A tyrosine on one helix of Ribonuclease Z from Bacteroidota is the landmark of this site, with several side chains of an 81-residue minibinder gathered around it. The structures and outcomes described here are all computational predictions, and none has been measured in an experiment.

The target sequence: MQITILGNASGGPFHGRHYSAQLLQLESQVYMIDCGEGTQMQIFKHRAKADACRQLFISHLHGDHIFGLLGMLTNWGHKKRTELLQLFSPPGLKEFVETSLRVCGVNLSYTLEFHEVDPTVAAIVFEDSKLTVSTIPLQHRCPSTGWLFREKIRPRNIRPEKIETYQIPYTSISAIKEGHDLVLANGTIIPNAELTLDPPPPKSYAYCSDTAFSEAVIEAVRGVDLLYHEATFTTEHSKEAEISKHSTAAQAAKVASQAAVGRLIMGHISGRYSSTDLHLAEARILFAKTDIAEEGHTFIV

The starting binder: SRPIVEYEEEGGRSNIEITADDEYVPIHIRYVEEALMEEYGMSESEVQVEREPAPGGRTILRWNVPDAPDLRDKIDDVVRF

Computed backbone of the complex, before any changes:
Amino acid sequence: MQITILGNASGGPFHGRHYSAQLLQLESQVYMIDCGEGTQMQIFKHRAKADACRQLFISHLHGDHIFGLLGMLTNWGHKKRTELLQLFSPPGLKEFVETSLRVCGVNLSYTLEFHEVDPTVAAIVFEDSKLTVSTIPLQHRCPSTGWLFREKIRPRNIRPEKIETYQIPYTSISAIKEGHDLVLANGTIIPNAELTLDPPPPKSYAYCSDTAFSEAVIEAVRGVDLLYHEATFTTEHSKEAEISKHSTAAQAAKVASQAAVGRLIMGHISGRYSSTDLHLAEARILFAKTDIAEEGHTFIV
Amino acid sequence: SRPIVEYEEEGGRSNIEITADDEYVPIHIRYVEEALMEEYGMSESEVQVEREPAPGGRTILRWNVPDAPDLRDKIDDVVRF
Repeated sequence: MQITILGNASGGPFHGRHYSAQLLQLESQVYMIDCGEGTQMQIFKHRAKADACRQLFISHLHGDHIFGLLGMLTNWGHKKRTELLQLFSPPGLKEFVETSLRVCGVNLSYTLEFHEVDPTVAAIVFEDSKLTVSTIPLQHRCPSTGWLFREKIRPRNIRPEKIETYQIPYTSISAIKEGHDLVLANGTIIPNAELTLDPPPPKSYAYCSDTAFSEAVIEAVRGVDLLYHEATFTTEHSKEAEISKHSTAAQAAKVASQAAVGRLIMGHISGRYSSTDLHLAEARILFAKTDIAEEGHTFIV
Repeated sequence: SRPIVEYEEEGGRSNIEITADDEYVPIHIRYVEEALMEEYGMSESEVQVEREPAPGGRTILRWNVPDAPDLRDKIDDVVRF
């Protein structure tokens, strides 16, 4: 599980920072999280691969999280995309997208499926063979949700040298990974324990953008391997954070510490800051495993 | 080391890219090509692999094939053993 940061800015075009967007890659699957203005340019600039995306998750309908979406959708249409795209968001995204496409006379080559979520309730809203995605209720001025990605328990790993030793056909792989013994053509039974290793433990990623400090978020993200949390301000500007329903870097680190997360990455940086050195310094006092979610960086969960 | 699998659909075709350790390359080629030919009915000319050296004793394997239902999930199953 890998997270690529395409944008980490909060409202305003300062210091070369781009608006909120991320890619989650799990094996061959790609998931997008937010789509601020310039997201497709950032994909190109950082040589990221997003065309495999089947699900896109929007935290809320502020423009800095959605205004790149129409450009992304139309570009996939120009590439002759045929796969369904599922869009998860608070209510209102369907109206925004469909009205805009209609007014601009755009016909996509593929179907959009809109899944409106209740941002006030923590619930599983998406599941595939590899992971679940849940909502995280946030405290912001508009209906806002974070996104919790949890990997499912992985099948057993086959020892590659045993594939050569027993000339294991690809059609036998699924059963062996599920814990079955191998039966050879002559009737010989090879125990599963000889063929396999225990899988690595399942990974989890939580995305919490645009929120005031929230104790409910601490419970929702408890024990996640990687937490992304907004850190729009430093503690010097804590009053502005409170009024605007944003967080300080120290508050993001307090969430990470009290939730006992594996690692914290901070983004959604206010345009008032040319450097994030103060964000990082104050956060690391409370939670040592803290980094800035730098644009173009890929974090391994 | 786990293979890195990248999958991309464009213009009715699928691009499959696998970055894997050199020692496992023959297994990956066999499994991917057998699955494409046996389950999707692709010809030998359609399943031609391109190889490119990568740092750290790894190889990049590339296929460009006709698009097919559930192809991504199938490739994931045969390369992740």

Each step makes one or two swaps in the template, meaning the best binder so far.

## Step 1: Gly11 and Ala35

Gly11, in a binder loop, grazes the target's Lys79 and Lys80, while Ala35, on the first helix, rests against target Tyr170. What happens with aspartate in place of Gly11 and leucine in place of Ala35?

Result: The design is more likely to bind, by the model, and becomes the template. Asp11 makes a backbone-to-backbone hydrogen bond with target Lys79, and the larger Leu35 stays on Tyr170. Either swap could be responsible.

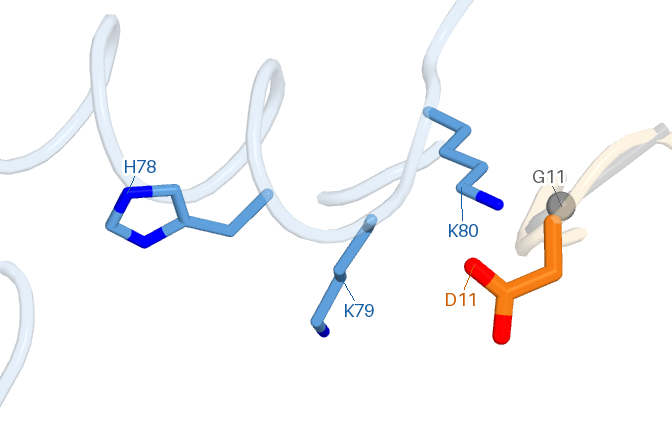
Aspartate (orange) in place of Gly11 (gray), with target His78, Lys79 and Lys80 in blue. In every panel, a dashed line is a polar contact in that particular model; the text goes by what most predictions agree on, which may be fewer bonds.

## Step 2: Glu6 and Leu35

Glu6, on the binder's first strand, lies against target Lys49, and Leu35 against target Tyr170. How do glutamine in place of Glu6 and methionine in place of Leu35 fare?

Result: The predicted chance of binding hardly moves, so the template stays. Both new residues keep the same partners, which may be why.

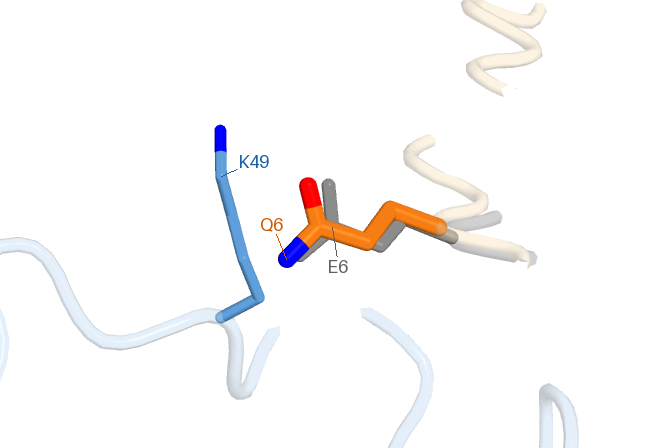
Glutamine in place of Glu6, beside target Lys49.

## Step 3: Glu10

Further along that strand, Glu10 only brushes target Lys79. What does phenylalanine in place of Glu10 do?

Result: Binding becomes more likely in the model, and the swap is kept. Phe10 nestles among the target's Asp51, Trp76, Lys79 and Arg81. Tryptophan and the long stems of lysine and arginine offer nonpolar surface, which probably suits a ring.

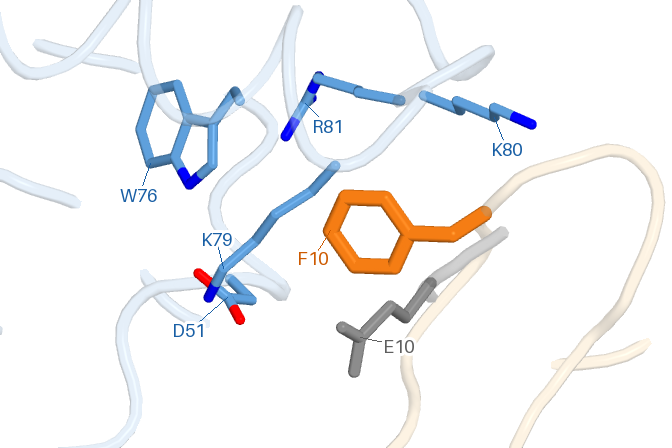
Phenylalanine in place of Glu10, with target Asp51, Trp76, Lys79 and Arg81.

## Step 4: Tyr31 and Asp76

Tyr31, on the binder's first helix, touches target Ile163, Ile168, Pro169, Tyr170 and Ile173, and hydrogen-bonds to the Ile168 backbone. Asp76, on the second, hydrogen-bonds to target Ser28 near the like-charged Glu27. What about methionine in place of Tyr31 and serine in place of Asp76?

Result: The model finds this variant far less likely to bind, and it is dropped. Met31 reaches only Tyr170 and Ile173, and Ser76 scarcely meets Ser28. Losing the bond to Ser28 may matter, but the effects of the two swaps cannot be separated.

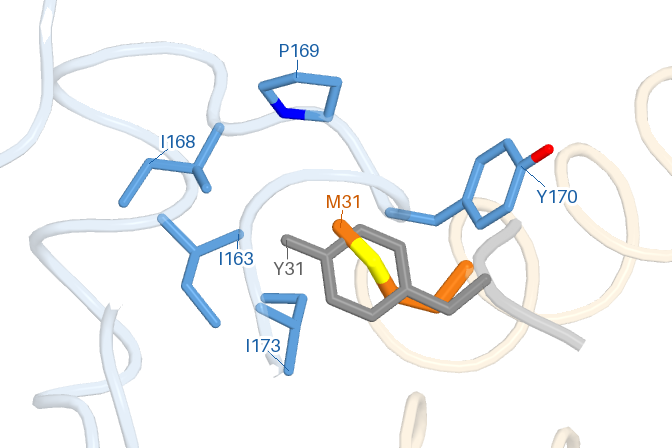
Methionine in place of Tyr31, with target Ile163, Ile168, Tyr170 and Ile173.

## Step 5: Tyr31

The template still has Tyr31 against that largely nonpolar patch. What comes of glutamine in place of Tyr31, on its own?

Result: Binding is predicted to be far less likely, so the template is unchanged. Gln31 touches target Tyr170 and hydrogen-bonds to the backbone there and at Ile168, but gives up the isoleucine packing. A polar amide seems a poor match for this greasy surface.

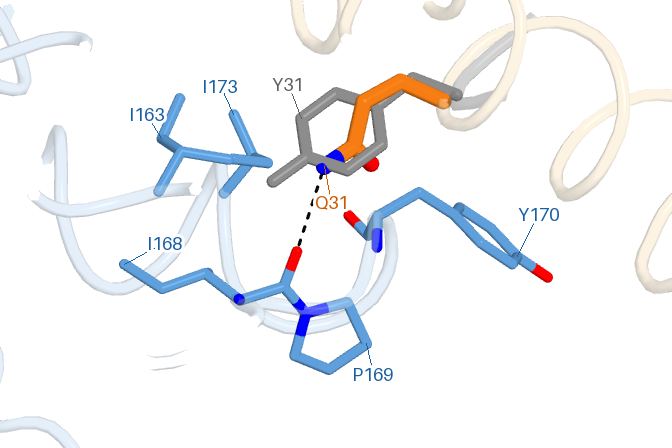
Glutamine in place of Tyr31, with target Ile163, Ile168, Tyr170 and Ile173.

## Step 6: Glu6 and Arg80

Glu6 leans on target Lys49. Arg80, in the binder's tail, touches target Glu27 and has a backbone hydrogen bond to target Lys177. What follows from tyrosine in place of Glu6 and phenylalanine in place of Arg80?

Result: Together they make binding more likely, by the model, and both carry forward. Tyr6 keeps Lys49 and adds packing and a hydrogen bond with target Gln25, while Phe80 preserves the arginine's contacts. Both swaps trade a charge for nonpolar surface, which may help, though neither is tested alone.

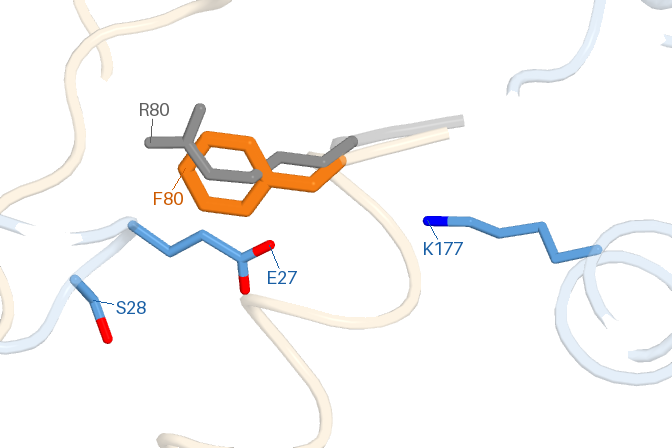
Phenylalanine in place of Arg80, with target Glu27, Ser28 and Lys177.

## Step 7: Tyr31 again

Tyr31 spans target Ile163, Pro169, Tyr170 and Ile173, still bonded to the Ile168 backbone. How does leucine in place of Tyr31 compare?

Result: By the model, this design is more likely to bind, and it is the new template. Leu31 touches just Tyr170 and Ile173, while the binder's Ile27, Arg30 and Glu34 gain contacts nearby. Perhaps a compact, branched hydrophobe lets the helix settle. Methionine touches the same pair in step 4, so those contacts alone do not explain the gain.

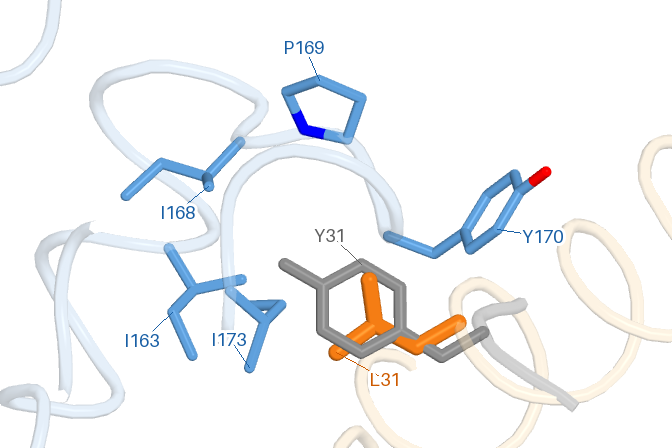
Leucine in place of Tyr31, with target Ile163, Ile168, Tyr170 and Ile173.

## Step 8: Arg72

Arg72, on the binder's second helix, forms a salt bridge with target Glu83 but presses against the target's similarly positive Arg54. Does glutamine in place of Arg72 change things?

Result: The model rates binding about as likely as before, and Arg72 stays. Gln72 hydrogen-bonds to target Ser28 and still touches Arg54. Removing an attraction and a repulsion together may be an even trade.

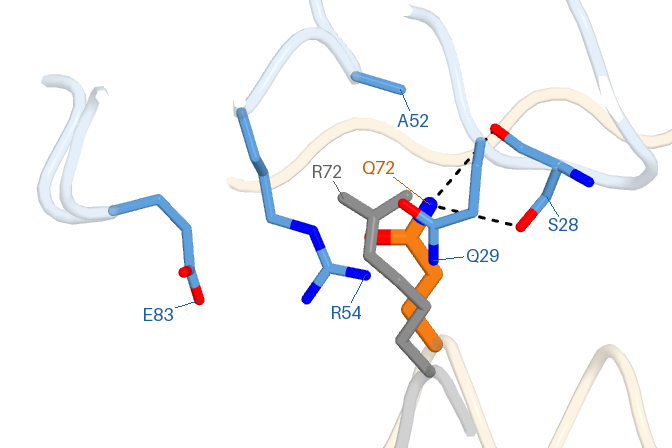
Glutamine in place of Arg72, with target Ser28, Arg54 and Glu83.

## Step 9: Tyr6

Tyr6 contacts target Lys49 and Gln25, hydrogen-bonding to the latter. What is the effect of valine in place of Tyr6?

Result: No real change in the likelihood of binding is predicted, and the template holds. Val6 touches only Lys49, which suggests that the tyrosine's bond to Gln25 contributes little.

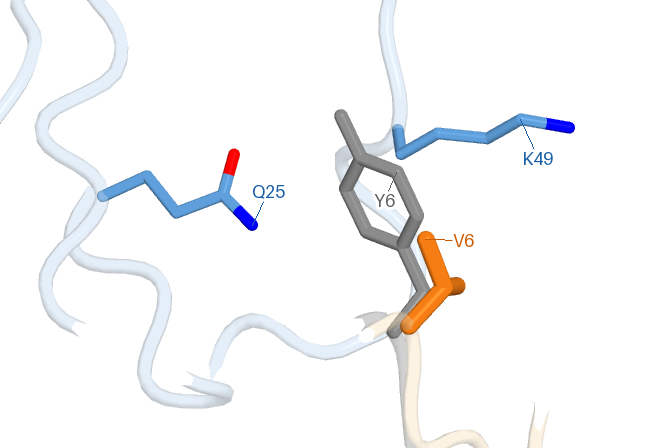
Valine in place of Tyr6, with target Gln25 and Lys49.

## Step 10: Phe10 and Arg30

Phe10 sits in the patch around target Trp76. Arg30, on the binder's first helix, pairs with target Glu164 and hydrogen-bonds to the target backbone at Ile163 and Ile168. What happens with asparagine in place of Phe10 and alanine in place of Arg30?

Result: This variant is less likely to bind, by the model, and is set aside. Asn10 just skims target Lys79, and Ala30 has no lasting contact. Either loss could account for the drop.

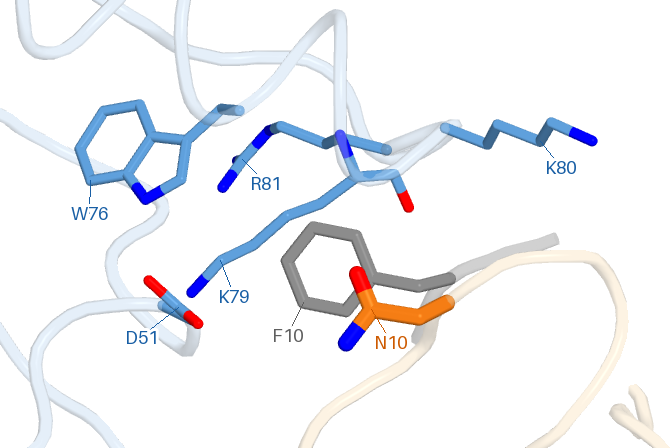
Asparagine in place of Phe10, with target Asp51, Trp76, Lys79 and Arg81.

## Step 11: Phe10

The ring of Phe10 meets target Asp51, Trp76, Lys79 and Arg81. What about tyrosine in place of Phe10?

Result: The two are about equally likely to bind in the model, so phenylalanine remains. Tyr10 trades Trp76 for target Lys80 and hydrogen-bonds to the Asp51 backbone. Either ring appears to fill the space.

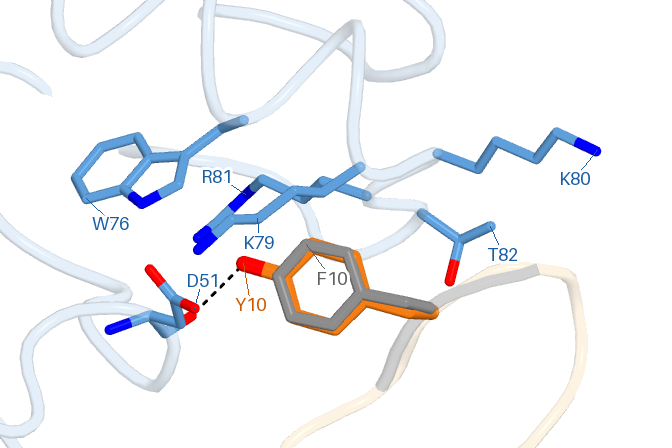
Tyrosine in place of Phe10, with target Asp51, Trp76, Lys79, Lys80 and Arg81.

## Step 12: Arg72 again

Arg72 still lies between target Arg54 and Glu83. What does reversing the charge do, with aspartate in place of Arg72?

Result: The modelled chance of binding stays level, and the swap is not kept. Asp72 forms a salt bridge with Arg54 and a hydrogen bond with target Gln29. With both charges nearby, one salt bridge probably substitutes for the other.

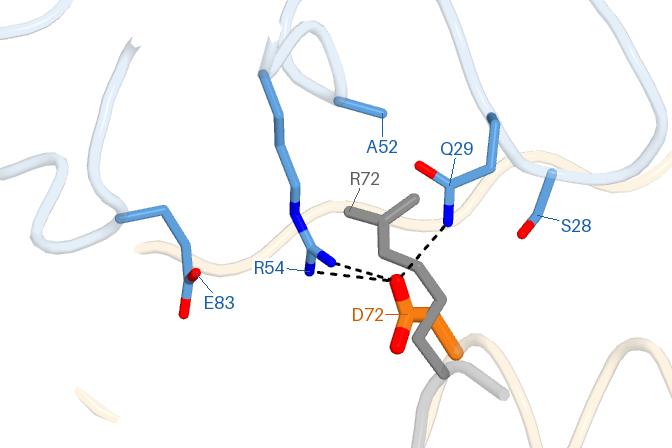
Aspartate in place of Arg72, with target Gln29, Arg54 and Glu83.

## Step 13: Arg72 and Asp77

While Arg72 pairs with target Glu83, Asp77 on the same binder helix holds target Lys177 by a salt bridge and a backbone hydrogen bond. How do phenylalanine in place of Arg72 and serine in place of Asp77 fare?

Result: The model judges binding less likely, and neither swap is adopted. Phe72 makes only glancing contact with target Arg54 and Glu83, as does Ser77 with target Ile173 and Ser174. The cost may come from losing Lys177, from putting a ring among charges, or both.

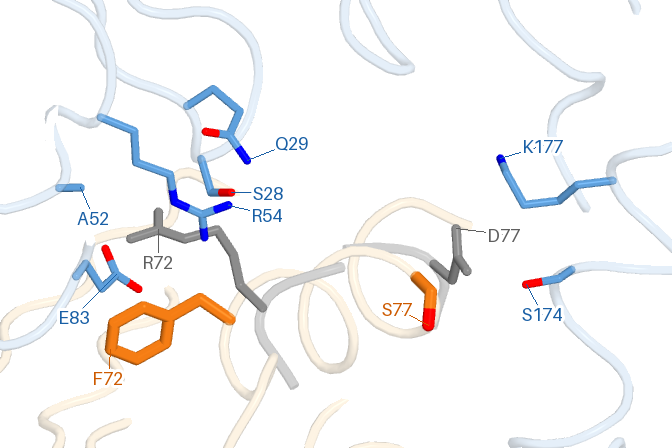
Phenylalanine in place of Arg72 and serine in place of Asp77, with target Arg54, Glu83, Ser174 and Lys177.

## Step 14: Glu9 and Asp73

Glu9, on the binder's first strand, abuts the target's like-charged Glu83, and Asp73, on the binder's second helix, hardly reaches target Gln29. What comes of aspartate in place of Glu9 and leucine in place of Asp73?

Result: Binding is about as likely, by the model, and the template stands. Asp9 gains a salt bridge with target Arg54 but remains near Glu83, which loses its bridge to binder Arg72. These changes may cancel, and Leu73 merely grazes target Ser129.

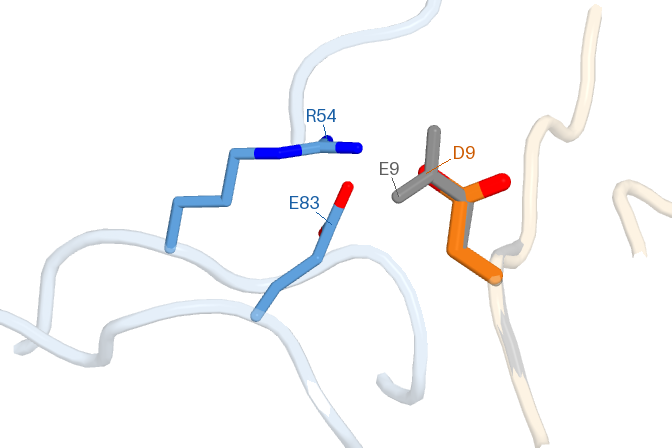
Aspartate in place of Glu9, with target Arg54 and Glu83.

## What this target wants

The best design is the template from step 7, carrying Tyr6, Phe10, Asp11, Leu31, Leu35 and Phe80. By the model, it is far more likely to bind than the start, and its interface is predicted with confidence.

Its sequence: SRPIVYYEEFDGRSNIEITADDEYVPIHIRLVEELLMEEYGMSESEVQVEREPAPGGRTILRWNVPDAPDLRDKIDDVVFF

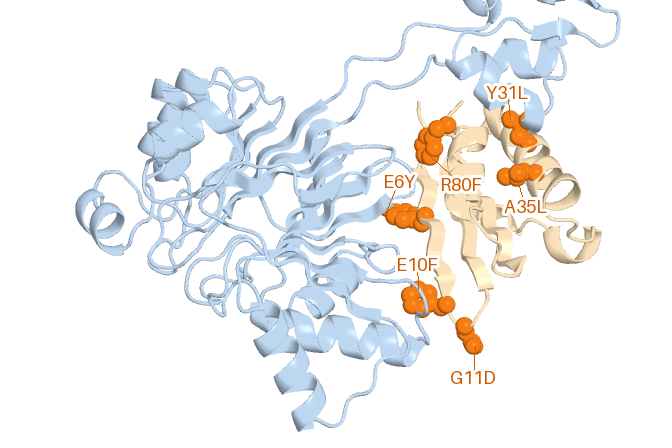
The final complex, with the target pale blue, the binder pale orange and side chains that differ from the start as orange spheres.

The predictions favor an aromatic ring at binder position 10, against the target's Asp51, Lys79 and Arg81, and leucine at 31, against its Tyr170 and Ile173. Single swaps support both. Asp11, Phe80 and leucine or methionine at 35 also fit, though their evidence comes from paired swaps.

Binder position 6 accepts tyrosine or valine, and position 72 takes arginine, glutamine or aspartate. The clearest thing to avoid is polar glutamine at 31. The predictions also lean toward keeping the binder's Arg30, Asp76 and Asp77 for their polar contacts, and away from phenylalanine at 72, although each of those lessons rests on a double swap.